Substitutions in a minibinder against SecB

The target is the protein-export protein SecB from Parvularculaceae: MSETTPNEGGNNQGASNGGANNPQAGGLPSLAVLAQYLKDLSFENPRAPASFADSGAAPKMEVDVNVNGRGLAQDRYEVELSVSARARRDDEVMFVVEATYAGAFEIKNVPADQMELVMLVECPRLLFPFVRQIIADATRNGNFPPLMLEPIDFFSVYQQNRARQAQNAGAQPAAHA

The starting design is a 73-residue minibinder: DPEPLIIVEVFFEDGEYKARVRIGGLTLNFNLFGLEFESEEERERYFRNLFYRVLELLFGEIDRSDVEFRFYN

Predicted starting complex, target first:
């Protein structure tokens, strides 16, 4: 059975996993990035410049992430990471940014049940820093503070939403002066 | 509180199975390729096993009672 990696997404994933030229250990999984490329970028700033005069509450962000994987050839796959972010204040759209960034990957010796995890989680994690930079640059050019999507801290997302739900189900929030 | 914190929707569209994970203001969409199943029970078991692993890789340790799967088609 191929080894299960208990890796929490550190930076030495499959790419550091010994060279693709180790055929005698031949059953070992490997992942290599063959190419990376931007496929689509859009940015909308519909209320500039009037929206810049209001320095009120921070806008609410909605982030939509799409991962698409497909085969290209034997052991070769394309993974697309599309990120859409919408900023709203008082039901007013401040900006919308969308980016689709892709990589061509060589993935060898991965069991079928782990292939989906590699393509749905590991590959997008490799692409994310580039999408983050693209989005930050677009929002900065739109005269907003750069939207720096942190490496998405899904653990914090889960914990924060769990705490919010417990508050809504329990006693009223404490008032604070 | 019986409200699901995480919803995983599984559906068939354009000849492929797709999964959508929703939590708060975050939506994650995953397109899967080349999947075929002999029964609905096999399909549901496959997606539950896969997406619990996906969720644990993404969110860390989670309470599985926070997750609701919804299967369409």
């Amino acid at each position: 059975m191929s080894e299960t990696t208990p890796n929490e997404g550190g930076n030495n994933q499959g790419a550091s996993n010994g060279g693709a030229n180790n055929p005698q250990a031949g059953g070992l999984p490997s992942l290599a990035v063959l190419a990376q490329y931007l496929k689509d970028l859009s940015f909308e700033n519909p209320r500039a410049p009037a929206s810049f005069a209001d320095s009120g509450a921070a806008p609410k962000m909605e982030v939509d992430v799409n991962v698409n994987g497909r085969g290209l050839a034997q052991d070769r796959y394309e993974v697309e990471l599309s990120v859409s972010a919408r900023a709203r204040r008082d039901d007013e759209v401040m900006f919308v940014v969308e980016a689709t960034y892709a990589g061509a990957f060589e993935i060898k010796n991965v069991p079928a049940d782990q292939m989906e995890l590699v393509m749905l989680v590991e590959c997008p994690r490799l692409l994310f820093p580039f999408v983050r930079q693209i989005i930050a640059d677009a929002t900065r050019n739109g005269n907003f503070p750069p939207l720096m999507l942190e490496p998405i801290d899904f653990f914090s997302v889960y914990q924060q939403n769990r705490a919010r739900q417990a508050q809504n189900a329990g006693a009223q929030p404490a008032a604070h002066a | 509180d019986p409200e699901p914190l995480i919803i995983v929707e599984v559906f068939f569209e354009d000849g492929e199975y797709k999964a959508r994970v929703r939590i708060g203001g975050l939506t994650l969409n995953f397109n899967l390729f080349g999947l075929e199943f002999e029964s609905e029970e096999e399909r549901e078991r496959y997606f539950r096993n896969l997406f619990y692993r996906v969720l644990e890789l993404l969110f860390g340790e989670i309470d599985r009672s926070d997750v609701e799967f919804r299967f369409y088609n």

The site combines a strand with a helical surface. The binder's third strand pairs through backbone hydrogen bonds with the target strand running from K60 to G71. Beside it, the binder's helix lies against the target's hydrophobic L117, L120, V121 and F154, while binder loops gather around target Y158, N161, R162 and Q165.

All structures and effects described here come from computation, with no experimental measurement. Each mutant is compared with the parent sequence, meaning the best binder design up to that point.

The first mutant is G25D+L32F. Binder G25, in a loop, only grazes target V63, and L32, on the third strand, rests against target L120. Predicted binding is improved, and both substitutions enter the parent sequence. D25 forms a salt bridge with target K60 and a backbone hydrogen bond with V63, despite lying near the negatively charged E62. F32 reaches target E116 as well as L120. The charge pair, longer strand pairing and larger hydrophobic side chain could all help, but their shares cannot be separated.

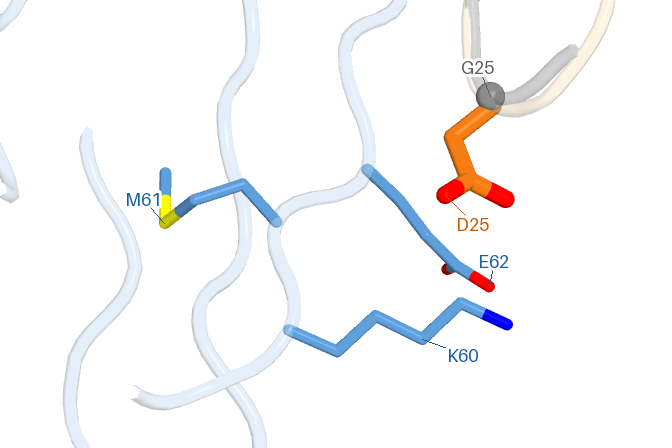
G25D near target K60, M61 and E62, with the old side chain in gray, the new one in orange and target residues in blue. Dashes in these pictures mark polar contacts in a single prediction; only those that persist from model to model count as bonds in the text.

L58W changes a helix residue that touches target V121. This mutant comes out ahead in the prediction and becomes the parent sequence. The tryptophan lies against target F154 and donates a hydrogen bond to the backbone of L120. It probably suits this spot because it combines a broad hydrophobic face with a ring NH, a donor that leucine's side chain lacks.

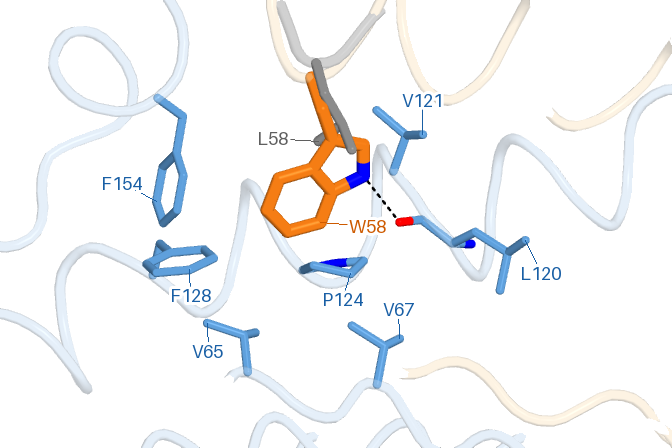
L58W among target residues including L120, V121 and F154.

T27K alters the third strand, where threonine contacts target D64 and pairs with the backbones of V63 and V65. Predicted binding is greatly reduced. Lysine keeps those contacts and forms no salt bridge with D64, so the contacts do not explain the loss. One possibility is that the beta-branched threonine holds the strand in shape better than a long, flexible lysine.

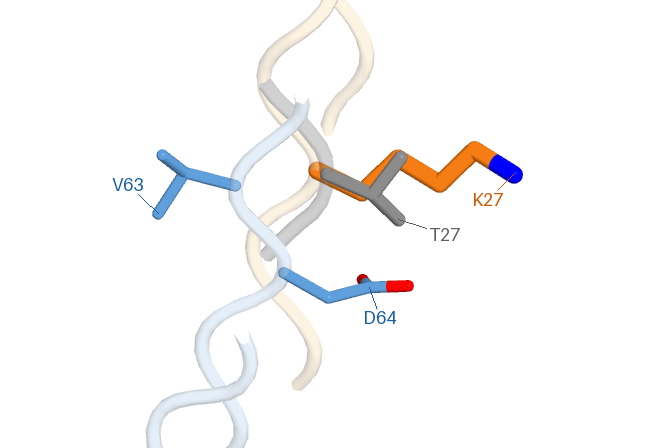
T27K beside target V63 and D64.

In L26W+W58I, the original strand leucine touches target V63, F154 and V157, while the helix tryptophan meets F154 and the L120 backbone. The pair is predicted to weaken binding sharply. W26 reaches target V65 and L149 but leaves V157, and I58 sits against V121 and F154 without the hydrogen bond. Losing that bond, or fitting a bulky ring at position 26, may be responsible.

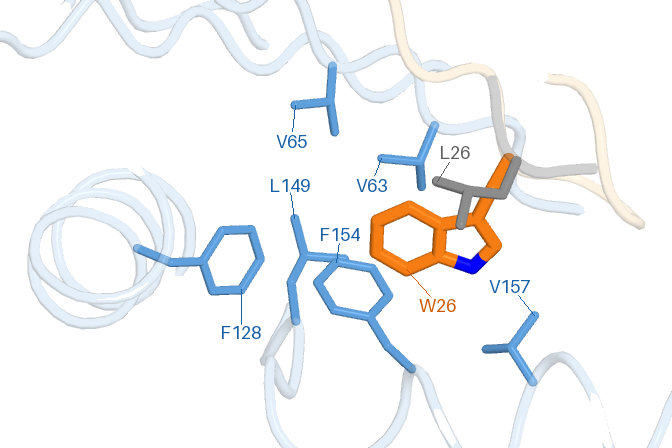
L26W with nearby target residues including V63, V65, L149 and F154.

D1G+L5E changes the binder's N-terminal loop. D1 has no lasting contact with the target, whereas L5 lies against target Y158, N161 and R162. The mutant comes out behind in the prediction. G1 is also unengaged, and E5 keeps target Y158 and N161 and hydrogen bonds to Q165, but loses R162. A carboxylate may suit this surface less well than leucine, though an effect of D1G cannot be excluded.

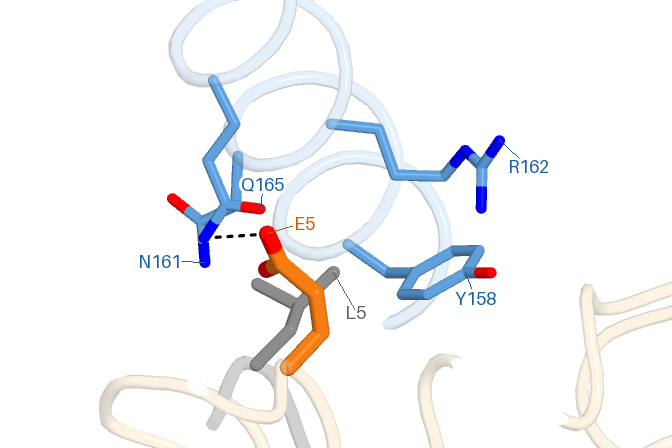
L5E beside target Y158, N161, R162 and Q165.

L5P+G24P replaces the same leucine along with a loop glycine that just brushes target N161. Predicted binding is reduced. P24 settles against N161, but P5 touches only target Q165, giving up the leucine's partners. The lost packing is a plausible cause, and either proline could also restrict its loop to a less suitable shape.

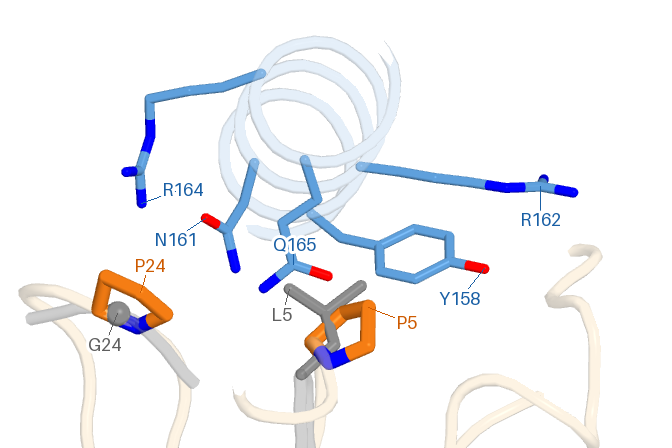
L5P+G24P near target Y158, N161, R162, R164 and Q165.

Next is N31H+R53M. On the third strand, N31 pairs with target V67, touches N68 and hydrogen bonds to the G69 backbone; in the helix, R53 leans on target L117. This mutant falls far behind in the prediction. M53 still contacts L117, but H31 loses the bond to G69, and binder N29 loses its bond to target N66. Poorer hydrogen bonding along the strand may be the cost, although removing the arginine's charge could also matter.

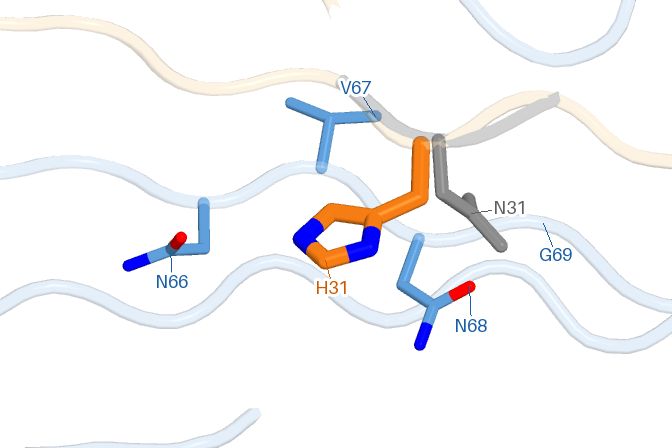
N31H alongside target N66, V67, N68 and G69.

F51L changes a helix residue that makes no sustained contact with SecB. It is predicted to strengthen binding and joins the parent sequence. L51 does not engage the target either, but binder N31 gains a hydrogen bond to target N68 and binder W58 reaches target V67, while binder F32 leaves target E116. The effect is presumably indirect, with the smaller side chain perhaps letting the helix and strand settle differently.

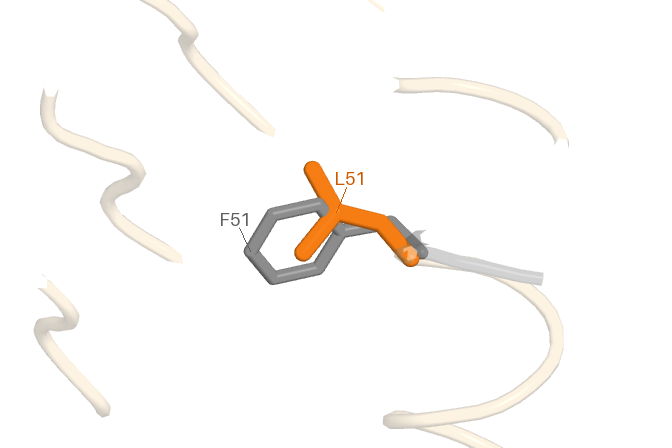
F51L, with no target residue close enough to be drawn.

L5S+L57F replaces the loop leucine on target Y158, N161 and R162, plus a helix leucine that touches target L117 and V121 and bonds through its backbone to R125. Predicted binding is strongly reduced. S5 trades its packing for a backbone hydrogen bond to N161. F57 lies against V121 and R125, losing both the L117 contact and the hydrogen bond. Either loss of leucine packing could account for the drop.

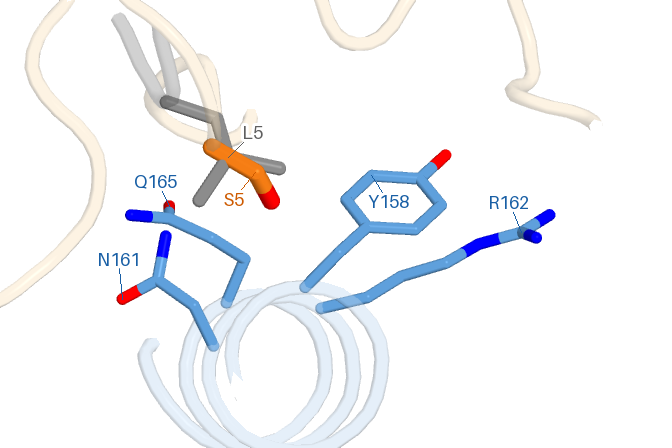
L5S near target Y158, N161, R162 and Q165.

F32Q swaps out the strand phenylalanine resting on target L120. The prediction puts this mutant far behind the parent sequence. Glutamine finds no stable target contact, and the neighboring binder F33 loses target Y77. A polar amide is probably a poor cover for L120, which both leucine and phenylalanine reach from this position.

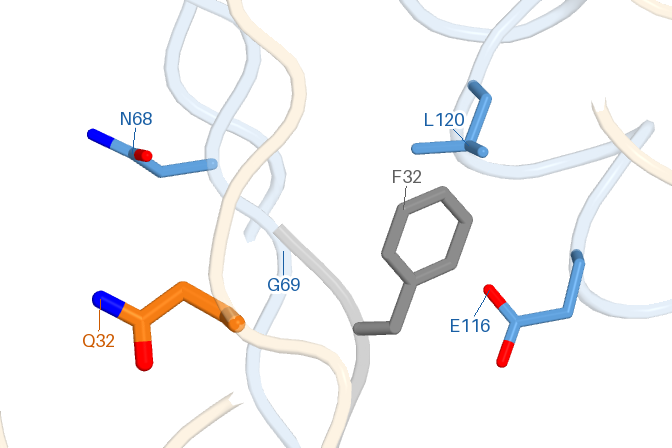
F32Q with target N68, G69, E116 and L120.

N31T changes the asparagine that now hydrogen bonds to both target N68 and the G69 backbone. It is predicted to weaken binding. Threonine preserves the backbone pairing with target V67 and still touches N68, but makes neither of those other bonds. Although it generally suits strands, its hydroxyl probably cannot reach the partners of the asparagine amide.

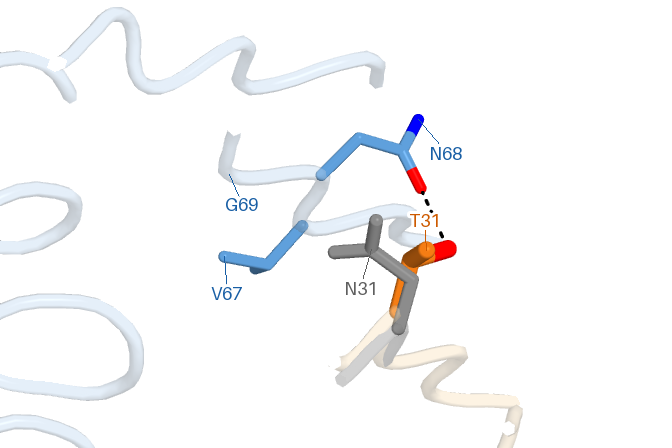
N31T beside target V67, N68 and G69.

D63E lengthens a loop aspartate that forms a salt bridge with target R162 and bonds through its backbone to Y158. Predicted binding is essentially unchanged, and the parent sequence keeps D63. Glutamate retains the backbone bond but loses the salt bridge. That may be tolerable because binder D66 also pairs with target R162.

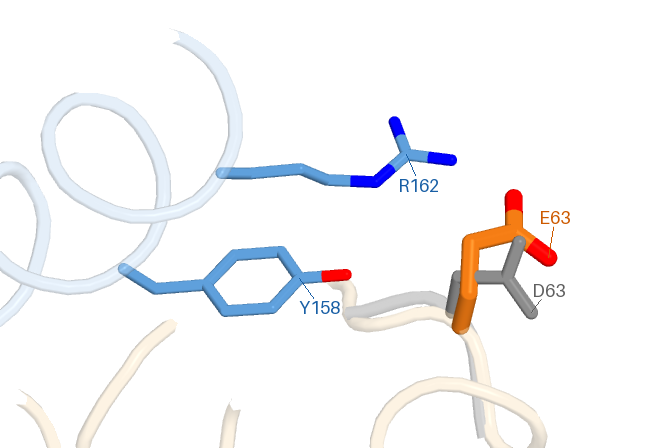
D63E near target Y158 and R162.

N31G removes the side chain that meets target N68 and G69. The mutant comes out behind in the prediction. Only the backbone pairing with target V67 survives at this position. As with threonine, the missing amide hydrogen bonds are a likely cause, and glycine may also loosen the strand.

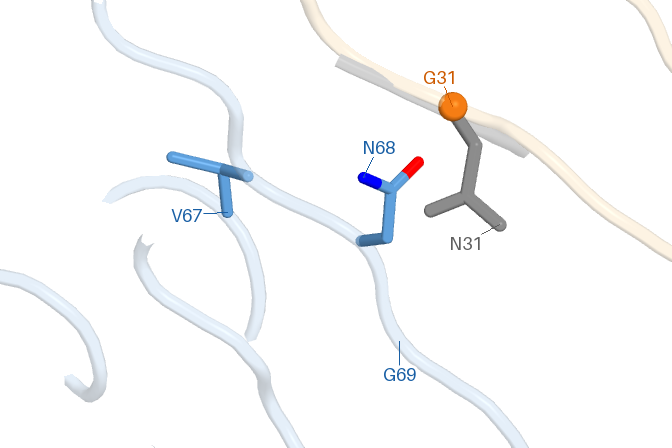
N31G beside target V67, N68 and G69.

W58L restores the starting leucine where tryptophan touches target V67 and F154 and bonds to the L120 backbone. Predicted binding is reduced. Leucine keeps only F154. The prediction thus prefers tryptophan with either phenylalanine or leucine at binder position 51, supporting the idea that its reach and ring NH are useful.

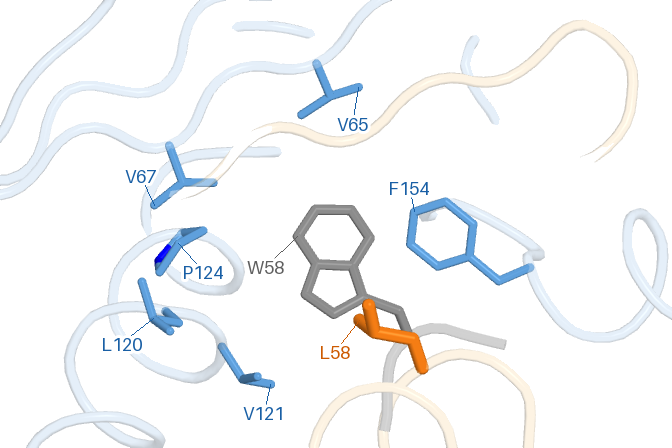
W58L among target residues including V67, L120 and F154.

N31E+L50V replaces the asparagine bonded to target N68 and G69, together with a helix leucine lying on target E116 and L117. The combination is predicted to weaken binding greatly. E31 keeps its strand pairing but loses the asparagine's other hydrogen bonds, and the shorter V50 hardly reaches either partner. Both may contribute: a carboxylate cannot donate hydrogen bonds as an amide does, and valine covers less surface.

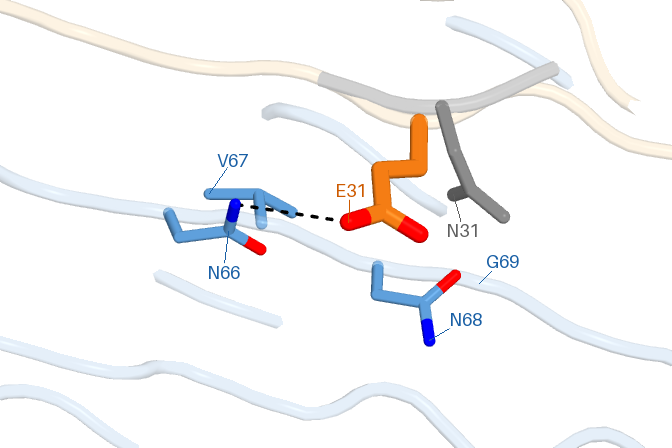
N31E alongside target N66, V67, N68 and G69.

L26I+N29E falls within the third strand. L26 contacts target V63, F154 and V157, while N29 pairs with target V65 and V67 and also hydrogen bonds to N66 and the V65 backbone. This mutant comes out behind in the prediction. I26 loses V63, and E29 retains only its backbone pairing. The altered hydrophobic shape, the missing amide or both could explain the result.

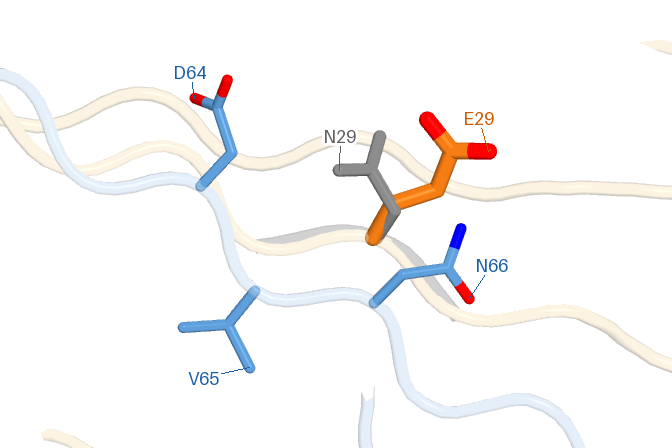
N29E beside target D64, V65 and N66.

The best design overall carries G25D+L32F+F51L+L58W. Its predicted binding is greatly improved over the start, and its interface is modelled with confidence.

Its sequence is: DPEPLIIVEVFFEDGEYKARVRIGDLTLNFNFFGLEFESEEERERYFRNLLYRVLELWFGEIDRSDVEFRFYN

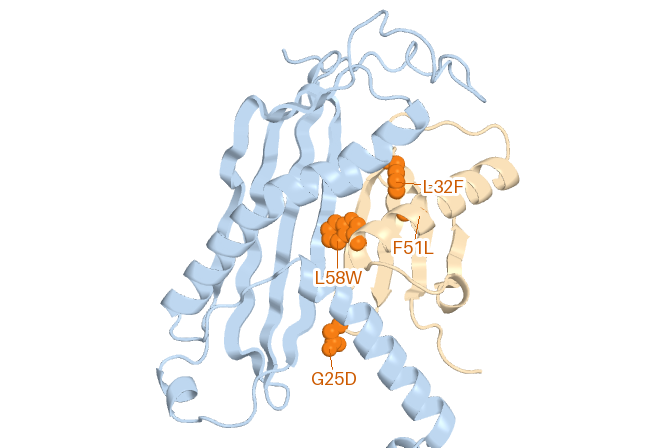
The whole final complex, with the target in pale blue, the binder in pale orange and side chains that differ from the start as orange spheres.

Against this SecB site, the predictions favor a binder that pairs its backbone with target V63, V65 and V67 and supports that pairing with threonine at 27 and asparagines at 29 and 31. The case for N31 is especially clear, since every mutant replacing it has reduced predicted binding. Aspartate at 25 can pair with target K60, though its benefit is never isolated.

Beside the strand, the predictions favor a hydrophobic residue such as phenylalanine at binder position 32 to cover target L120, and tryptophan at 58 to combine packing with a hydrogen bond. Leucine is preferred to phenylalanine at 51, away from direct contact. The binder leucines at 5, 26, 50 and 57 look worth keeping, although that evidence comes from paired substitutions, while position 63 accepts either acidic residue. The changes to avoid, by these predictions, are lysine at 27, polar side chains at the hydrophobic contacts, and replacements that remove the hydrogen-bonding groups of N31 or W58.